# A minibinder at the surface of a bacterial tRNA-binding protein

The starting design was a 78-residue minibinder that laid two helices and their connecting loop against a bacterial tRNA-binding protein.

Target sequence: MRVGTVLSADRNPIARKPAFVLKIDLGPSLGVRTSSAQLVARHDVADLVGRQVICVVNFPAKHVAGVRSEVLVLAATPSETEAVVIRPDQVVPNGVRIA

Starting design: QNASVSASGRRVRMRFRGRNFEFEFKNPEGAAFAASVVRLFINYYGDDDDEEEMSEEEIERAMRAMQELMQELQRLFQ

A model of the two together, with the target as the first chain:
């Protein structure tokens, strides 16, 4: 698991389930990665952009609704349709491992 | 379809694409959080908008990655 910063978040208009396309800065080693994330129920663009998130970076990439999703953004799932991102309590360098 | 997760006390059981795993945590809070992470993984790879089926190699890679992730969570909740 690695920490990244959300650079951009855009609604994916062709996704059947509401999703954001995220561009995430994962530091100099991993670079910028894309995630398709179903975070729309509890998040909006303003609260996501600039926020640190935790990403799983070793899962196979997949194509979903016209997007190549490269990383999985970790979230707490209080219900089947809700996901709330998690982050470090303090700002840390992008690409830092969770251990 | 071929995926499930359940948590009971300190244990998390996962089934995905015919593979079964069980993880034990030191406390119920760690198990509950891990179960929510497994649910997130299942939903990620079970998305109706997915354009491709996973190959057997991709399934194996994802399962190894999930097992590593659970071991990391076990350390965080020790």
């Amino acid at each position: 698991m690695r920490v990244g910063t959300v650079l951009s978040a855009d609604r994916n208009p062709i996704a059947r389930k509401p999703a954001f396309v995220l561009k995430i800065d994962l530091g100099p080693s991993l670079g910028v990665r894309t995630s398709s994330a179903q975070l729309v129920a509890r998040h909006d663009v303003a609260d996501l952009v600039g926020r640190q998130v935790i990403c799983v970076v070793n899962f196979p990439a997949k194509h979903v609704a016209g997007v190549r999703s490269e990383v999985l953004v970790l979230a707490a799932t209080p219900s089947e349709t809700e996901a709330v991102v998690i982050r470090p309590d303090q700002v840390v360098p992008n690409g830092v491992r969770i251990a | 379809q071929n995926a499930s997760v359940s948590a009971s006390g300190r244990r998390v059981r996962m089934r995905f694409r015919g593979r079964n795993f069980e993880f034990e945590f030191k406390n119920p809070e760690g198990a509950a959080f891990a179960a929510s992470v497994v649910r997130l993984f299942i939903n990620y790879y079970g998305d109706d908008d997915d354009e491709e089926e996973m190959s057997e190699e991709e399934i194996e890679r994802a399962m190894r990655a999930m097992q590593e992730l659970m071991q990391e969570l076990q350390r965080l909740f020790q």

In the first helix, Leu40, Phe41, Tyr44 and Tyr45 covered a largely nonpolar target surface that included Phe59, Leu72 and Leu74. The acidic loop met target Arg16, Lys17 and the stretch from Lys62 to Gly66, while the second helix ran past target Pro60, Asn58 and Met1.

All structures and effects described here came from comparing computed models of the complex, and none was measured. Each variant was built on the best design so far, called the template, and judged against it. Substituted positions always belong to the binder.

## The helices and their target surface

Carrying leucine in place of Tyr45, glycine in place of Ala65, and alanine in place of both Leu73 and Leu76, the modeled complex appeared far less stable than the template. No reliable pose emerged. Tyr45 had rested on target Phe59 and Lys62 and hydrogen-bonded to the Pro60 backbone, a bond that a leucine side chain cannot make. Glycine may also have loosened the second helix.

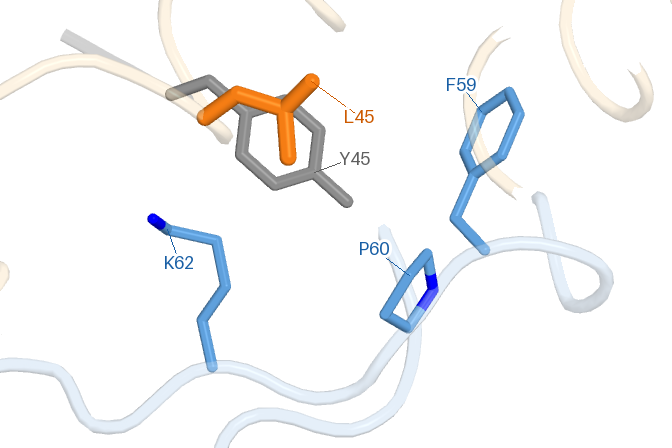
Leucine in place of Tyr45 near target Phe59, Pro60 and Lys62, with the old side chain gray, the new one orange and target residues blue. These views use one predicted model apiece and draw its polar contacts as dashes; only those that persist from model to model count as bonds in the text.

The model suggested that threonine in place of Ser36, arginine in place of Asn43 and proline in place of Asp48 greatly tightened binding. Asn43 had lacked a steady partner, whereas the longer arginine reached the backbone of target Ser79, Glu80 and Glu82. Pro48 kept a backbone hydrogen bond to target Arg16 and added packing on Lys17, perhaps also stiffening the loop. Thr36 remained peripheral, and binder Glu72 gained a salt bridge to target Arg97. The three substitutions, whose contributions could not be separated, entered the template.

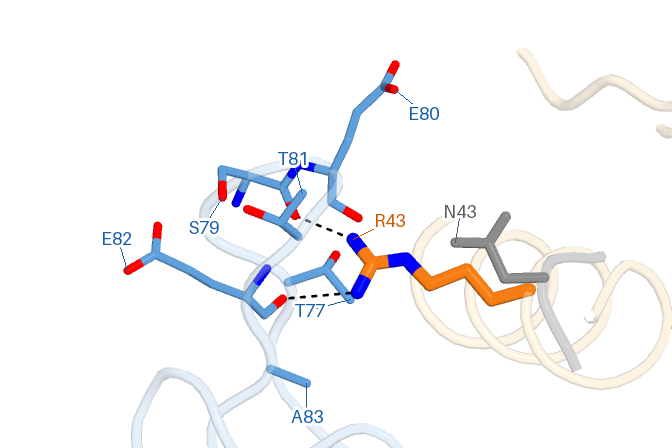
Arginine in place of Asn43, with target Thr77 and Ser79 through Ala83.

With methionine in place of Phe41, leucine in place of Ala65 and methionine in place of Leu73, predicted affinity sank far below the template's. The binder found no dependable placement. Phe41 and Ala65 had both lain against target Phe59, so losing a flat ring while enlarging its small partner may have spoiled the fit.

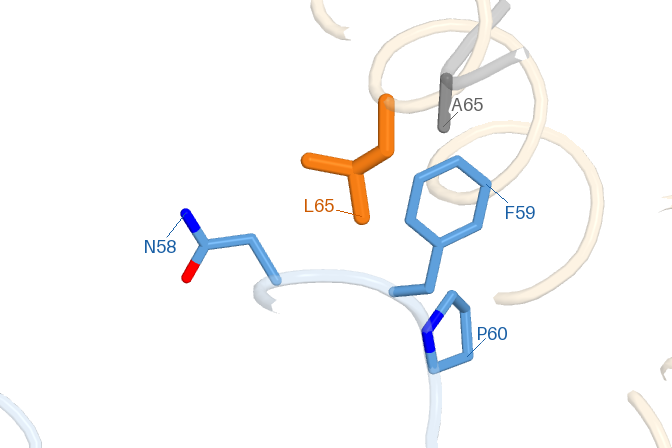
Leucine in place of Ala65 beside target Asn58, Phe59 and Pro60.

With leucine in place of Met14, asparagine in place of Leu40, methionine in place of Asp50 and isoleucine in place of Leu76, the binder was predicted to bind better. Asn40 still packed on target Leu74, and its amide added a hydrogen bond to the Ala75 backbone. Met50 gave up a salt bridge but stayed against target Lys62, which was now paired with binder Asp47. Ile76 settled on target Ala99, Leu14 lay outside the interface, and Arg43 moved to the backbone of target Gln38. All four substitutions were carried forward, though none could be credited alone.

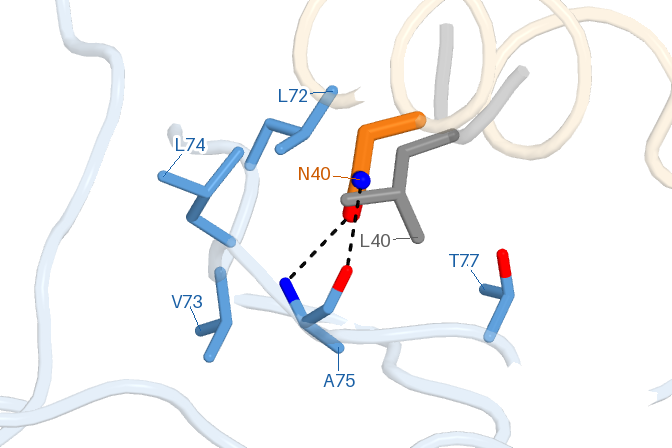
Asparagine in place of Leu40, with target Leu72 through Ala75 and Thr77.

When serine was introduced in place of both Val37 and Asp47, with tyrosine in place of Arg61 and alanine in place of Glu72, predicted binding was greatly weakened. Tyr61 extended the arginine's contact with target Pro60 to Asn58 and Phe59. However, the salt bridges from Asp47 to target Lys62 and from Glu72 to target Arg97 disappeared, and those losses may have outweighed the added packing.

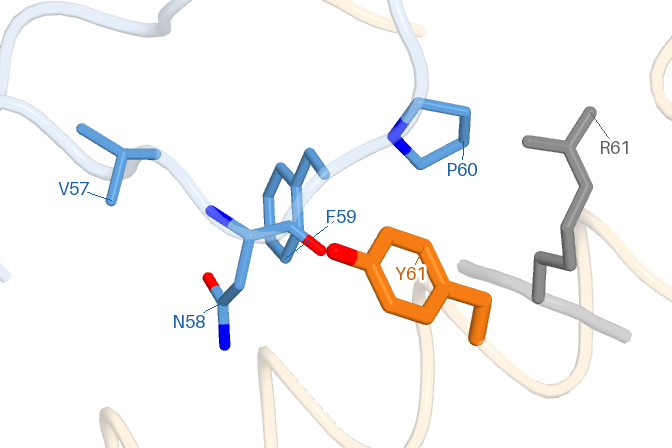
Tyrosine in place of Arg61 alongside target Val57 through Pro60.

## The connecting loop

In the variant with arginine in place of Ser6, alanine in place of Glu29 and aspartate in place of Glu51, predicted binding was essentially preserved. Positions 6 and 29 had no steady target contact. Asp51, like the glutamate, paired its backbone with target His63, packed on Val64 and bonded to the Gly66 backbone, adding a bond to that of Ala65. Either acid apparently suited this site, and the template was retained.

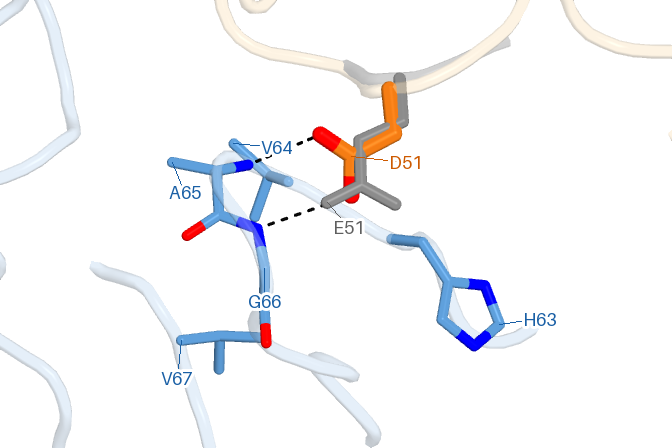
Aspartate in place of Glu51, with target His63 through Val67.

Carrying serine in place of Asp47, valine in place of Ala62 and phenylalanine in place of Leu73, the complex appeared much less stable in the model. Val62 still touched target Pro60, and Phe73 gained packing on Met1. Short, neutral Ser47 reproduced neither the hydrogen bond to target Gln38 nor the salt bridge to Lys62. This repeated loss pointed to Asp47 as an anchor, without isolating it.

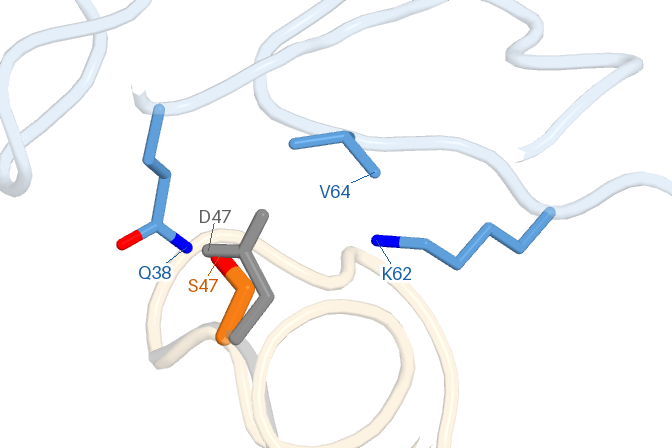
Serine in place of Asp47 near target Gln38, Lys62 and Val64.

## The face of the first helix

Modeling suggested that serine in place of Arg39, tryptophan in place of Phe41, isoleucine in place of Ala65 and glycine in place of Leu73 loosened binding sharply. Despite their greater bulk, Trp41 and Ile65 both lost contact with target Phe59, as though neither fitted there. Ser39 and Gly73 gave up only marginal contacts, but binder Tyr44 lost its backbone bond to target Lys62.

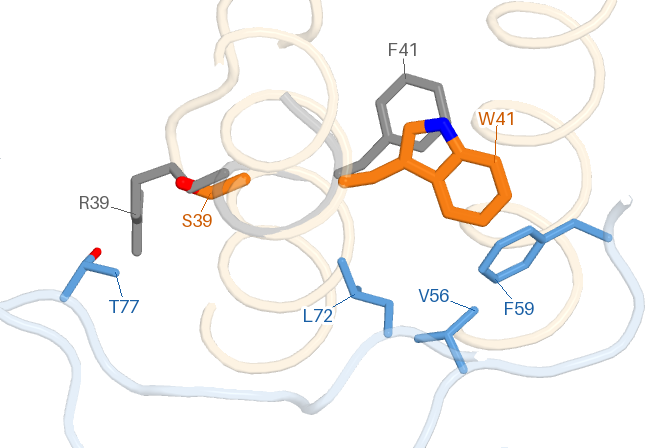
Tryptophan in place of Phe41 and serine in place of Arg39, with target Val56, Phe59, Leu72 and Thr77.

With isoleucine in place of Phe33, tryptophan in place of Val37 and tyrosine in place of Arg39, the expected affinity fell well below the template's. Trp37 gained packing on target Met1 and Leu74, and Tyr39 on Thr77. Meanwhile Ile33 left target Met1, and binder Asn40 and Leu69 lost target Leu72 and Val56, respectively. The large rings may have displaced existing contacts.

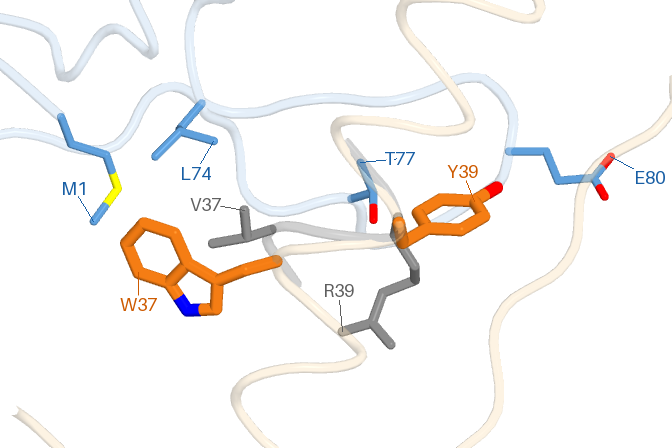
Tryptophan in place of Val37 and tyrosine in place of Arg39, with target Met1, Leu74, Thr77 and Glu80.

## Around target Phe59 and His63

With arginine in place of Glu51, phenylalanine in place of Arg61 and lysine in place of Ile76, the binder plausibly bound worse, as modeled. Arg51 kept the backbone pairing with target His63 but lost the packing and the bond to Gly66, as might be expected if a carboxylate had been accepting a backbone amide hydrogen. Phe61 still lay on target Pro60, while Lys76 left Ala99.

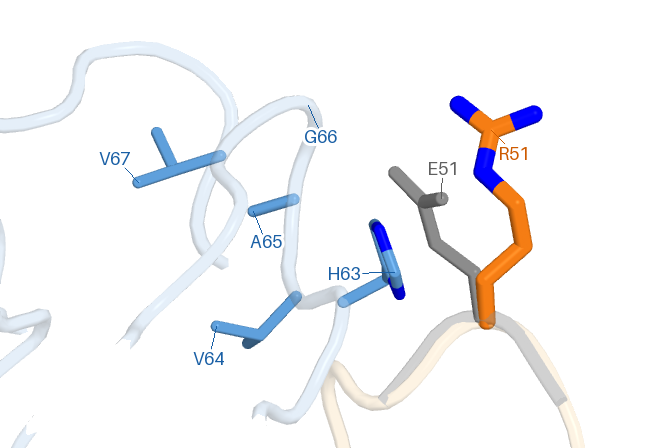
Arginine in place of Glu51 beside target His63 through Val67.

When tyrosine in place of Phe33, leucine in place of Phe41, alanine in place of Tyr45 and phenylalanine in place of Glu58 were introduced, computed binding was severely weakened. The pose became uncertain. Both aromatic rings that had covered target Phe59 were gone, a likelier cause than the changes near target Met1 or at the margin of Pro60.

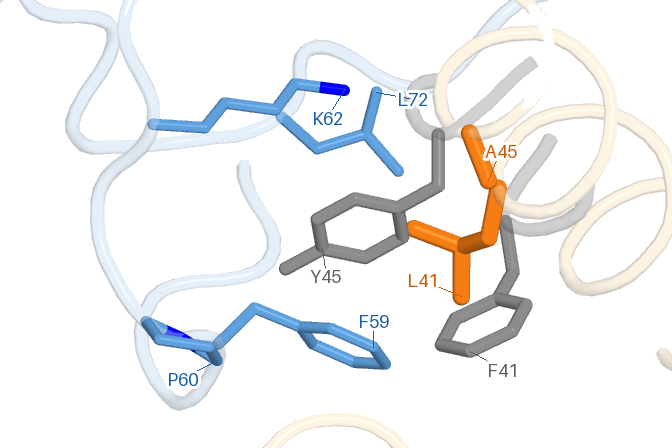
Leucine in place of Phe41 and alanine in place of Tyr45, with target Phe59, Pro60, Lys62 and Leu72.

In the variant with tyrosine in place of Phe41, glycine in place of Glu58 and valine in place of Ile76, predicted binding was greatly diminished. Tyr41 and Val76 kept their target partners, Phe59 and Ala99, and Glu58 had only grazed Pro60, so these contacts explained little. Binder Tyr44 did lose hydrogen bonds to target Lys62 and Val71, perhaps because the added hydroxyl shifted the helix.

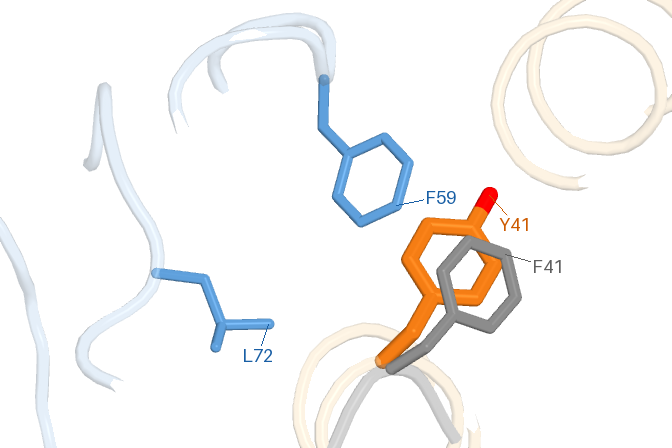
Tyrosine in place of Phe41 near target Phe59 and Leu72.

## The loop and its flanking helices

Carrying leucine in place of Asp47, phenylalanine in place of Asp49, tyrosine in place of Glu51 and valine in place of Ala62, the computed complex appeared far less stable. It had no well-defined pose. Asp49 had bonded to the backbone of target Arg16 and Lys17, while Asp47 and Glu51 had held Lys62 and Gly66. The greasier replacements probably could not sustain this polar network.

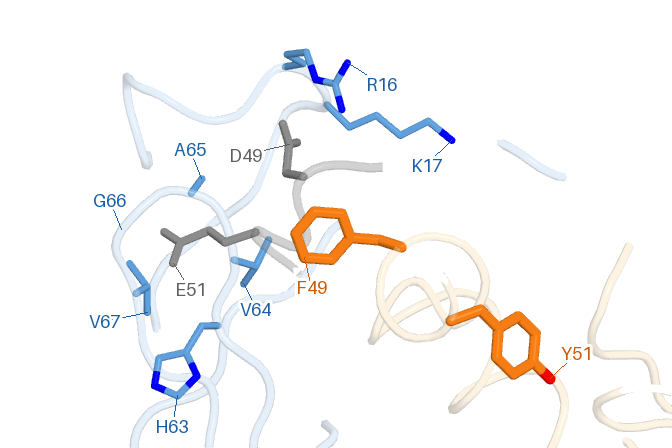
Phenylalanine in place of Asp49 and tyrosine in place of Glu51, laid onto the template's pose, with target Arg16, Lys17 and His63 through Val67.

The models indicated that asparagine in place of Arg43, isoleucine in place of Ala62 and alanine in place of Leu69 loosened binding greatly. Asn43 no longer reached the backbone of target Gln38, and Ala69 kept Met1 but lost Val56. Ile62 stayed on target Pro60, yet binder Phe41 slipped off Phe59, suggesting that the helices had been reseated.

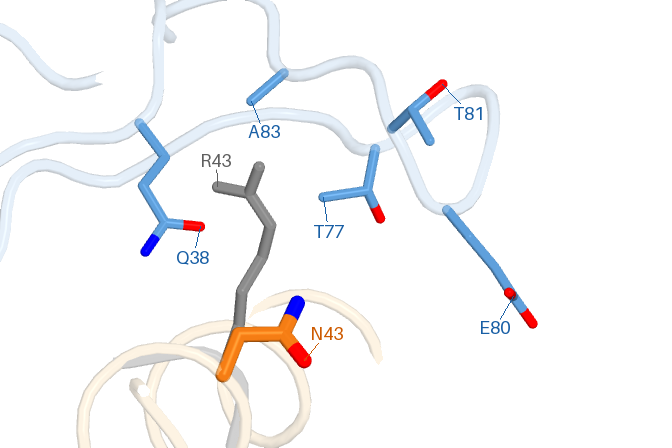
Asparagine in place of Arg43, with target Gln38, Thr77, Glu80, Thr81 and Ala83.

With valine in place of Arg43, tyrosine in place of Met50 and leucine in place of Glu51, computed affinity dropped far below the template's. Tyr50 found target Ser36, Gln38 and Val64, but the loop seemed to have rearranged at a cost. Leu51 traded the bonds to target His63 and Gly66 for packing on Lys62, Asp47 lost its polar partners, and Val43 only brushed target Gln38.

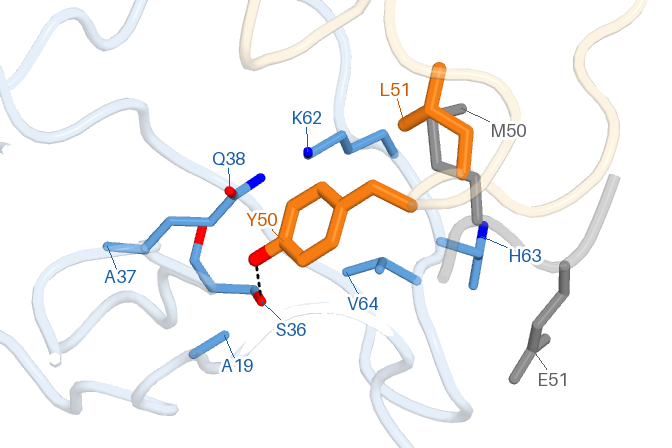
Tyrosine in place of Met50 and leucine in place of Glu51, with the old binder laid onto the new pose, near target Ser36, Gln38 and Lys62 through Val64.

With glutamine in place of Pro48, lysine in place of Glu51 and methionine in place of Ala65, the binder was expected to bind far worse. It could not be placed reliably. The loop had lost the proline that lay on target Lys17 and the acid that bonded to Gly66, and methionine may have crowded target Asn58 and Phe59.

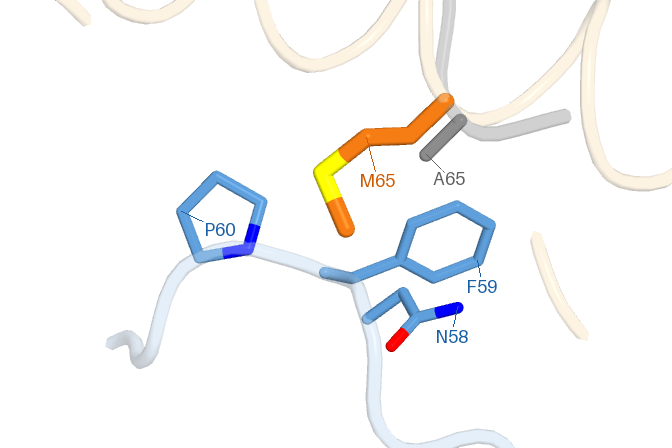
Methionine in place of Ala65 beside target Asn58, Phe59 and Pro60.

When serine in place of Thr36, tyrosine in place of Asp49, aspartate in place of Glu68 and glutamine in place of Glu72 were introduced, predicted binding was greatly weakened. No convincing pose was found. Thr36 and Glu68 had been marginal, so the likelier losses were the carboxylate of Asp49 at target Arg16 and Lys17 and the charge of Glu72 at Arg97.

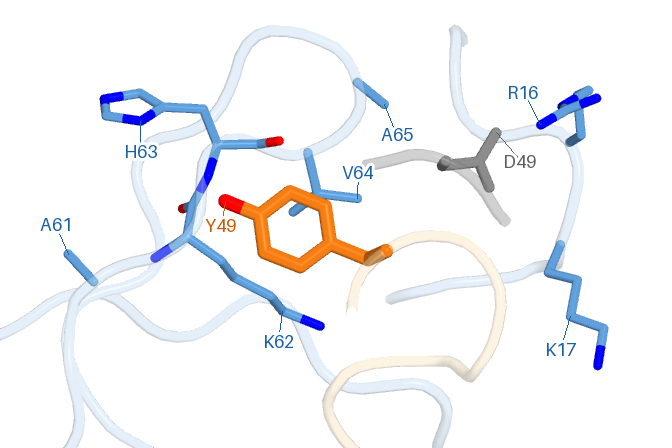
Tyrosine in place of Asp49, laid onto the template's pose, with target Arg16, Lys17 and Ala61 through Ala65.

## The interface as a whole

The best design was the fourth variant, carrying Leu14, Thr36, Asn40, Arg43, Pro48, Met50 and Ile76. Its modeled interface was well defined, and it was predicted to bind far better than the starting design.

Final design: QNASVSASGRRVRLRFRGRNFEFEFKNPEGAAFAATVVRNFIRYYGDPDMEEEMSEEEIERAMRAMQELMQELQRIFQ

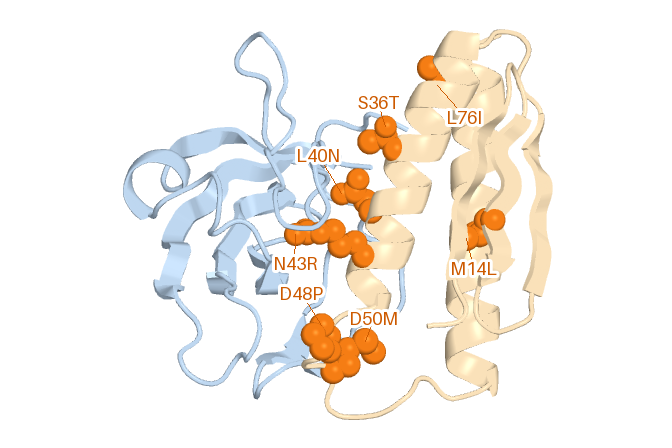
The final complex, with the target pale blue, the binder pale orange and side chains that differ from the start as orange spheres.

Because substitutions came in groups, the preferences of single positions remained inferences. The predictions favored enclosing target Phe59 and Pro60 with aromatic Phe41 and Tyr45 and small alanines at 62 and 65, while Tyr44 packed and hydrogen-bonded between target Lys62 and Leu72. They favored Asn40 and Arg43 for reaching target backbone, and nonpolar Leu69 and Ile76 against target Val56 and Ala99. Acids were preferred at 47 for target Lys62, at 49 for the Arg16 and Lys17 backbone, at 51 for the Gly66 backbone and at 72 for Arg97, with Pro48 and Met50 packing on the target's lysines.

The changes to avoid, by these predictions, were replacing Phe41 or Tyr45, enlarging Ala62, altering Ala65, crowding the first helix with extra rings, and exchanging the anchoring acids for neutral or basic side chains.